Engineer: The target is sirohydrochlorin cobaltochelatase from Planctomycetota, possibly just one domain of it: MTTDPTVGVVLVDHGSRREESNAMLLEVAAMFAQSSPYTIIEPAHMELAEPTLQTAFDRCIARGAEQIVVHPYFLLPGNHSREDIPRLAAEAAARRPDVPYVVTEPLGLHPLLGQVIRDRIAAALAENS

The starting design is a 63-residue minibinder: MSRKEELIERAKGLIRRMLEVKGRGEQAPEAAEHAARTQRKMSEEQLEEAVAILAEMLREAEQ

Predicted complex (target, then binder):
Amino acid sequence: MTTDPTVGVVLVDHGSRREESNAMLLEVAAMFAQSSPYTIIEPAHMELAEPTLQTAFDRCIARGAEQIVVHPYFLLPGNHSREDIPRLAAEAAARRPDVPYVVTEPLGLHPLLGQVIRDRIAAALAENS
Amino acid sequence: MSRKEELIERAKGLIRRMLEVKGRGEQAPEAAEHAARTQRKMSEEQLEEAVAILAEMLREAEQ
């Protein structure tokens, strides 16, 4: 019962030359950790910034992850993200082939995002009333 | 104790301190023991690398 594999979660976005954008992902990771049963959560950027996907995998493993789940933090799917994330995850995993991994569906289309949109609209309307 | 055991104890300590710095200290004992399962499967070379990664992460968290 206590032998369930410890999960490392990697939240990955595209990455940006704008540090503000890259810092937002770190805030997302911190927020998710506060409301999540997962204790190992590492941010990653596909390109242009550290941490890379390789770095995030290495950090998860160093923290004791026995399996890794990669979640693409993208609102909309694209051909590059559909191809690039699986490729980069496979490359990162090759350093430790004994640690299994999976890549989830992206954040994308989900009913709970409708609630976020409504909250944003309501807040904006209240601010202008 | 063996070199491998020393590295595991160092990695456990780094994990615990990192969680304490991040305000997650109540999770630290369990997290360290869970990590030890993975650490026991590592070679000494892999453990040295893991310790280096954890030490760097701790330095970042302390800033």

Where do they meet?

Analyst: Mainly along the target helix running through D58 to R63, and the loop after it. The binder's third helix lays A50, I53, L54 and M57 against that helix, while its second helix reaches target G64 and E66. Every structure and binding effect we discuss is a computed prediction, with no measurement behind it.

Engineer: What's M18V+L54F likely to do to binding?

Analyst: Likely diminish it greatly, so the starting design stays the parent, the one we build on. Binder M18, in helix 1, rests against target R63, and L54 covers target A62 and R63. The variant has no reliable placement. A shorter valine or a bulkier phenylalanine may spoil that fit, but their effects can't be separated.

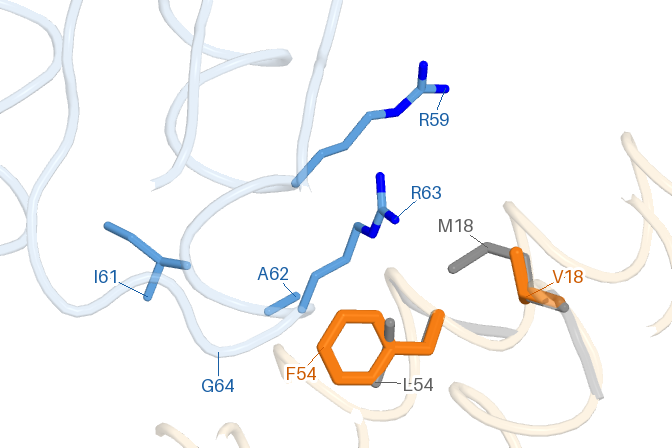
M18V+L54F overlaid on the parent's pose near target A62 and R63, with old side chains gray, new ones orange and target residues blue. Throughout, dashed lines are the polar contacts of just the one model drawn; only those that persist from model to model count as bonds in the text.

Engineer: Does R24W+A35H make the association with the target less stable?

Analyst: Yes, it's predicted to be far less stable. Both positions are in helix 2, where R24 grazes target A33 and Q34, and A35 grazes target R63 and G64. No convincing complex emerges afterward. Such light contacts explain little, though histidine may need more room than alanine's position offers.

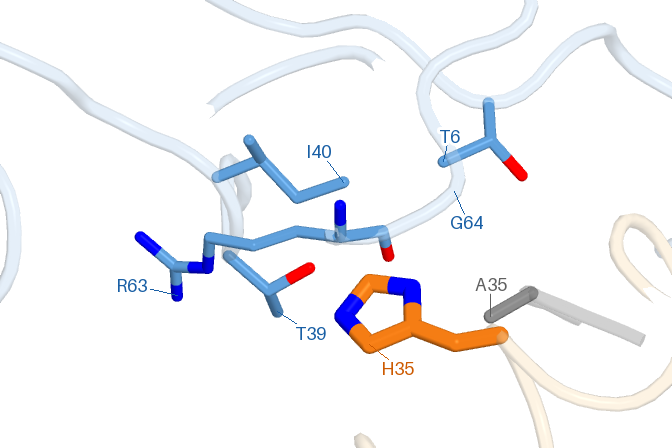
A35H beside target R63 and G64.

Engineer: Does Q27E+H34R retain, exceed or fall short of the parent's binding?

Analyst: It's predicted to exceed it, and becomes the parent. In helix 2, position 27 only brushes target T39 before and after. Position 34 goes from skimming target T6 to hydrogen bonding with it, and binder K41 gains a salt bridge to target E66. Arginine's reach plausibly helps, although neither change is isolated.

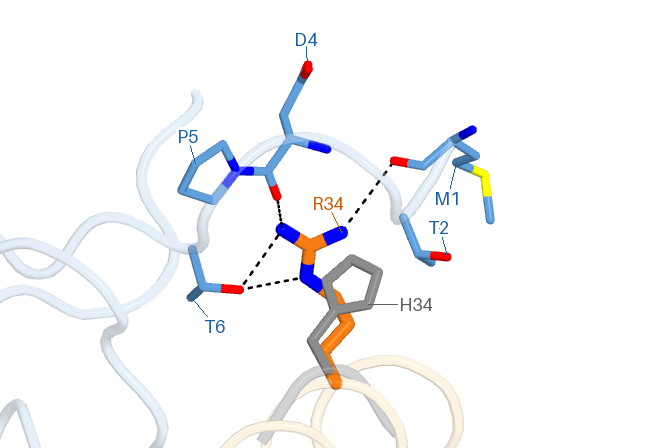
H34R near target D4, P5 and T6.

Engineer: What should Q46E do to binding?

Analyst: Likely nothing, so the parent keeps Q46. This helix 3 glutamine lies against target R96. Glutamate preserves the contact and adds a salt bridge, but the attraction may only repay the cost of drawing the charges away from water.

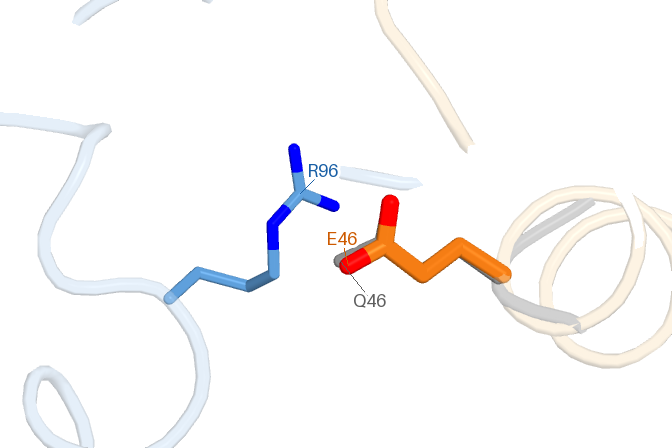
Q46E beside target R96.

Engineer: Does I15W+R34Y+M57Y destabilize the complex?

Analyst: Yes, severely, according to the prediction. In the parent, I15 in helix 1 sits against target R63, R34 hydrogen bonds to target T6, and M57 leans on target R59. The variant can't be placed with confidence. Large rings may fit poorly here, but no single one can be blamed.

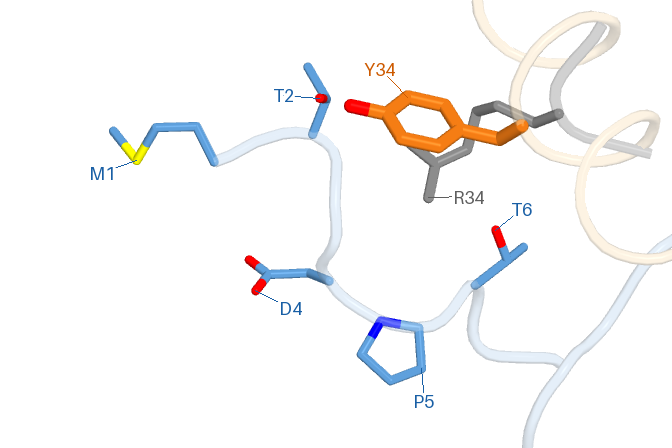
R34Y with target D4, P5 and T6.

Engineer: How does I15T+M42L+A50S compare with the parent?

Analyst: Its predicted binding falls far short. Threonine at 15 loses steady contact with target R63. In the binder's loop, M42 rests on target I61, whereas leucine merely grazes target R96. Serine at 50 still meets target A62, but brings a hydroxyl to a nonpolar contact. Binder R37 also loses its links to target D4 and E66. Thinner hydrophobic packing could account for the loss.

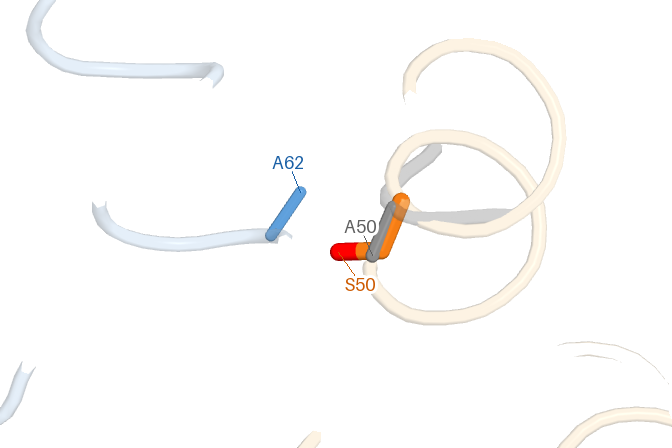
A50S against target A62.

Engineer: What's the likely effect of R34F+A50E+I53F?

Analyst: Much weaker predicted binding, with no dependable arrangement to inspect. Phenylalanine can't make the side-chain hydrogen bond that binder R34 offers target T6. In helix 3, A50 sits on target A62, and I53 spans target D58, R59 and A62. Adding a charge and a ring there may disrupt a close fit.

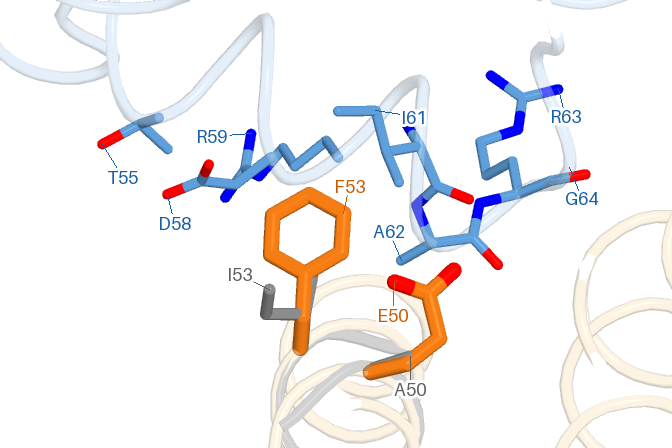
A50E+I53F overlaid on the parent's pose, facing target D58, R59 and A62.

Engineer: Is the association less stable with R34I+A35Q+L54V?

Analyst: Yes, it's computed to be much less stable, and the binder's position becomes uncertain. Isoleucine gives up the polar group that reaches target T6, glutamine enlarges a residue lightly touching target R63 and G64, and valine shortens the one covering target A62 and R63. Any of these could contribute.

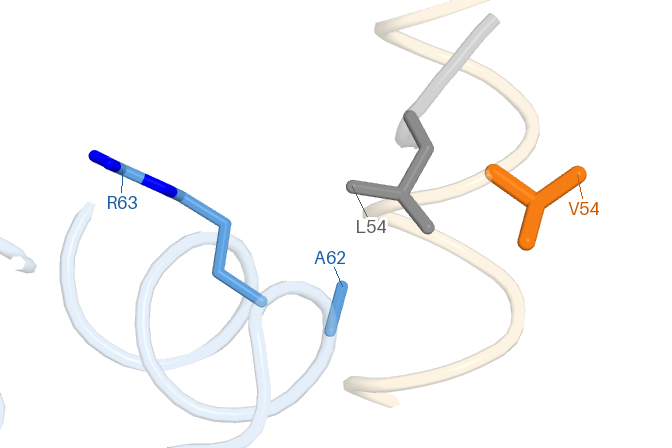
L54V overlaid on the parent's pose beside target A62 and R63.

Engineer: Does R37Y+M57E match, beat or trail the parent?

Analyst: It trails in predicted binding. R37, in helix 2, hydrogen bonds to the target backbone at T2 and D4 and pairs with target E66, which tyrosine only brushes. Glutamate at 57 keeps methionine's contact with target R59 but sits near target E42, a like charge. Binder R24 gains packing on target A33, and binder Q39 a hydrogen bond to target A62, apparently too little to compensate.

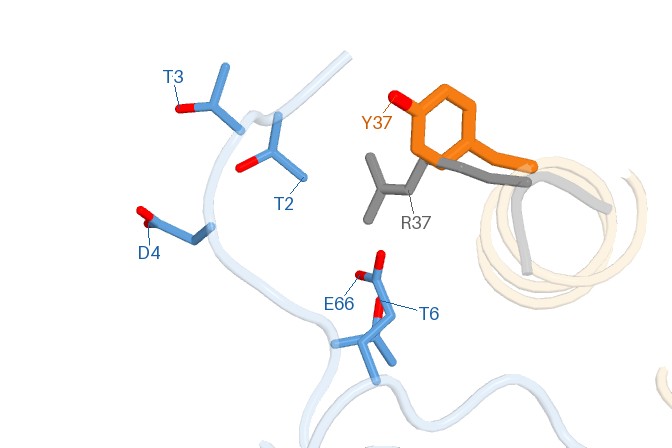
R37Y near target T2, D4 and E66.

Engineer: What's E49R likely to do?

Analyst: Likely diminish binding sharply. E49, in helix 3, forms a salt bridge with target R95 despite lying near the acidic target D58. With arginine, no trustworthy complex is found. Since this is a lone change, it suggests that complementing R95 matters more than relieving repulsion from D58.

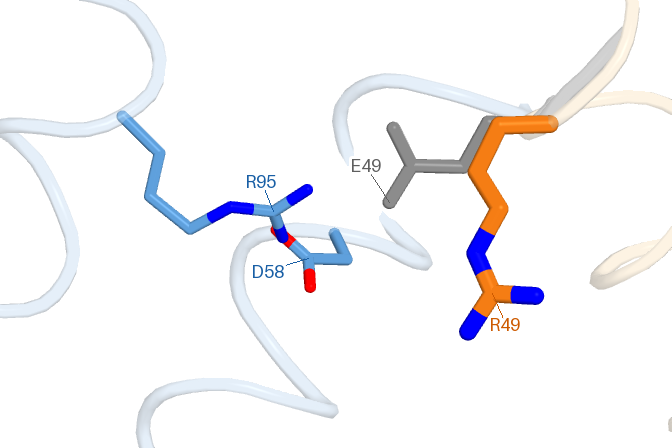
E49R overlaid on the parent's pose with target D58 and R95.

Engineer: Does T38R+Q46R loosen the association?

Analyst: Yes, the modelled loss is large. T38, in helix 2, nestles against target G64 and hydrogen bonds to its backbone. Arginine drops that bond, though it contacts target G64 and E66 and pairs with target D98. Arginine at 46 replaces packing on target R96 with a like-charge encounter. Binder K41 loses its salt bridge, and binder E49 shifts from target R95 and D58 to pair with R96. The new pairings seem not to make up for the disruption.

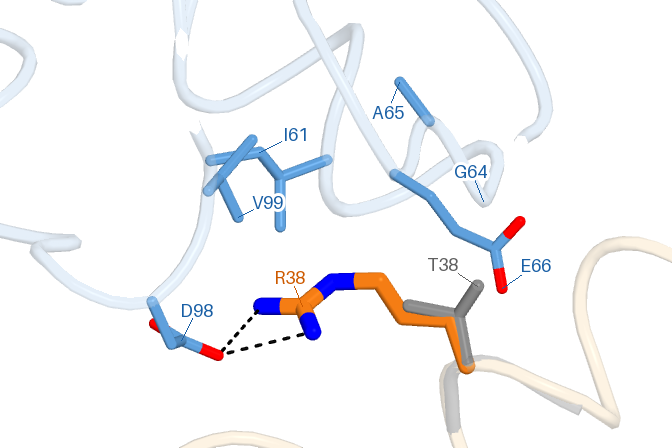
T38R among target G64, E66 and D98.

Engineer: Does Q39H retain, exceed or fall short of the parent's binding?

Analyst: It's expected to exceed it, and is carried forward. Glutamine at this helix 2 position hardly reaches target A62, while histidine hydrogen bonds to its backbone. The more rigid ring may hold a donor where the end of the target helix exposes a carbonyl.

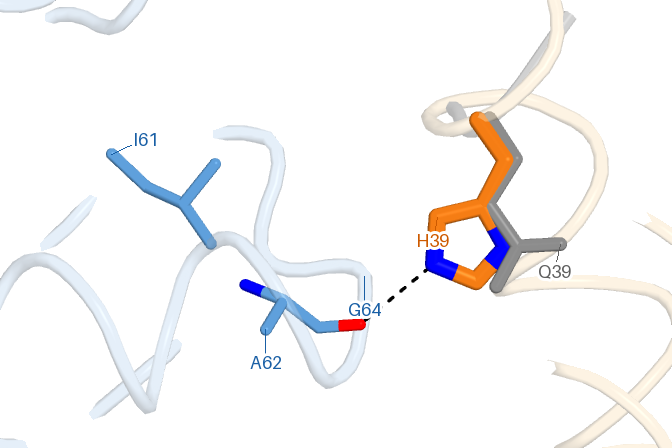
Q39H near target I61, A62 and G64.

Engineer: What would E27D+R34K+A35L do to binding?

Analyst: Likely reduce it greatly. Position 27 has no lasting target contact either way. Binder R34 now hydrogen bonds to target T6 and the backbone of D4, whereas lysine only skims target T6, T39 and G64. Leucine at 35 presses on target R63, which alanine just grazes. Lost bonds or added bulk could be responsible.

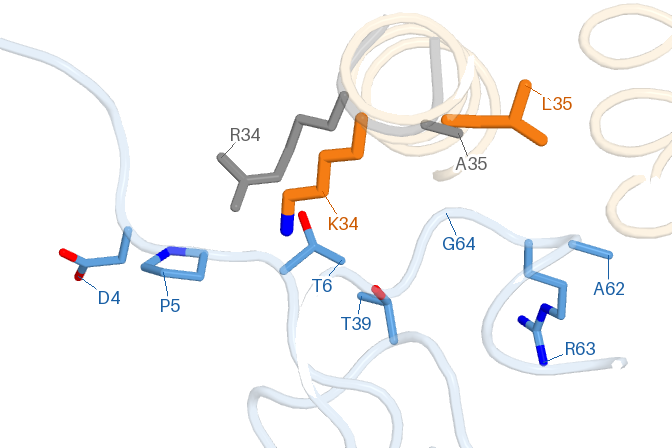
R34K+A35L with target D4, T6, R63 and G64.

Engineer: Does R34K alone make the association less stable?

Analyst: No, predicted stability is about the same, and the parent keeps R34. Lysine loses both hydrogen bonds and only brushes target T6, so those bonds look dispensable. That shifts suspicion in the previous round toward A35L, although E27D or a combined effect isn't excluded.

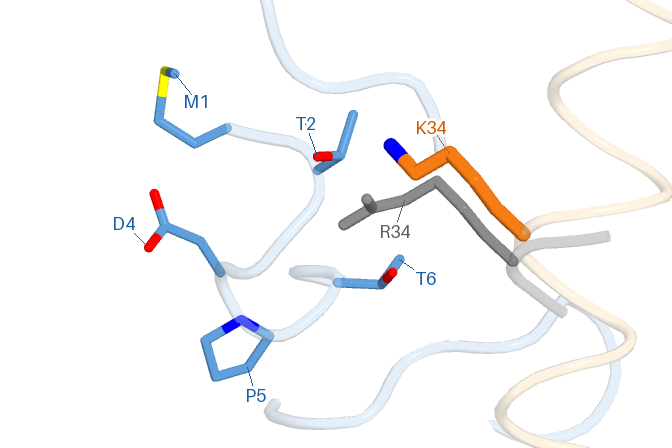
R34K near target D4 and T6.

Engineer: Where does R34W+Q46D+M57Y stand against the parent?

Analyst: Far short in predicted binding, with no credible placement. The parent's residues here contact target D4 and T6, R96, and R59 and R63, respectively. Two bulky rings and a shorter side chain may fit them badly. Both variants containing M57Y fare poorly, but both also put a ring at 34, so the cause stays open.

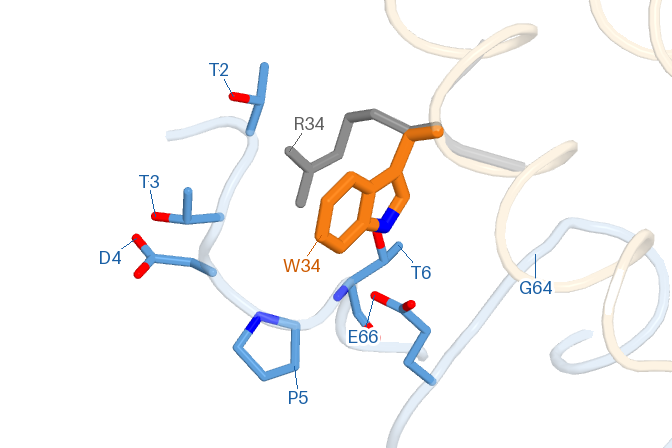
R34W overlaid on the parent's pose near target D4, T6 and E66.

Engineer: What's M18D+T38V+M42Y likely to do to binding?

Analyst: Likely enhance it, making this the parent. In the binder's loop, tyrosine keeps methionine's packing on target I61, hydrogen bonds to its backbone and also lies against target R96. Valine at 38 loses threonine's hydrogen bond but contacts both target G64 and E66. Aspartate at 18 gives up a faint touch on target R63.

Elsewhere, binder R24 gains a bond to the backbone of target T39 while nearing the like charge of target R63, and binder R37 loses its links to target T2, D4 and E66. Tyrosine is an appealing explanation, but the credit belongs to the set.

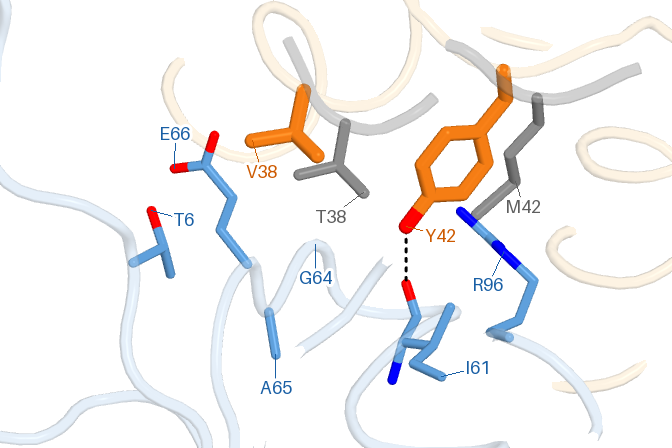
T38V+M42Y with target I61, G64, E66 and R96.

Engineer: Which design ranks best overall?

Analyst: The one carrying M18D+Q27E+H34R+T38V+Q39H+M42Y, predicted to bind far better than the start, with a confidently modelled interface: MSRKEELIERAKGLIRRDLEVKGRGEEAPEAAERAARVHRKYSEEQLEEAVAILAEMLREAEQ

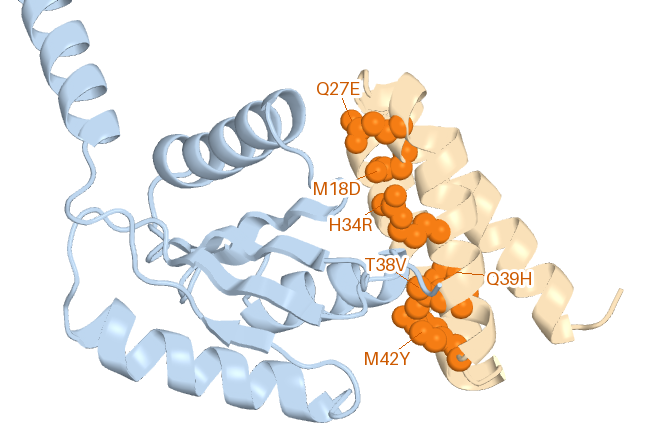
The whole final complex, with the target pale blue, the binder pale orange and side chains that differ from the start as orange spheres.

Engineer: So what does this target want from a binder?

Analyst: The predictions favor a compact nonpolar face of binder A50, I53, L54 and M57 over target R59, A62 and R63, bordered by complementary charges: binder E49 to target R95, E60 to target R59, and K41 to target E66. Single changes support glutamate at 49 and histidine at 39, which bonds to the target backbone. Tyrosine at 42 and valine at 38 are favored in combination with aspartate at 18. Binder position 34 accepts arginine or lysine, and 46 glutamine or glutamate.

The predictions disfavor reversing the charge at 49. More tentatively, because those changes come in groups, they argue against enlarging binder A35, replacing I15, placing arginine at 46, or adding rings or polar groups to the nonpolar face of helix 3.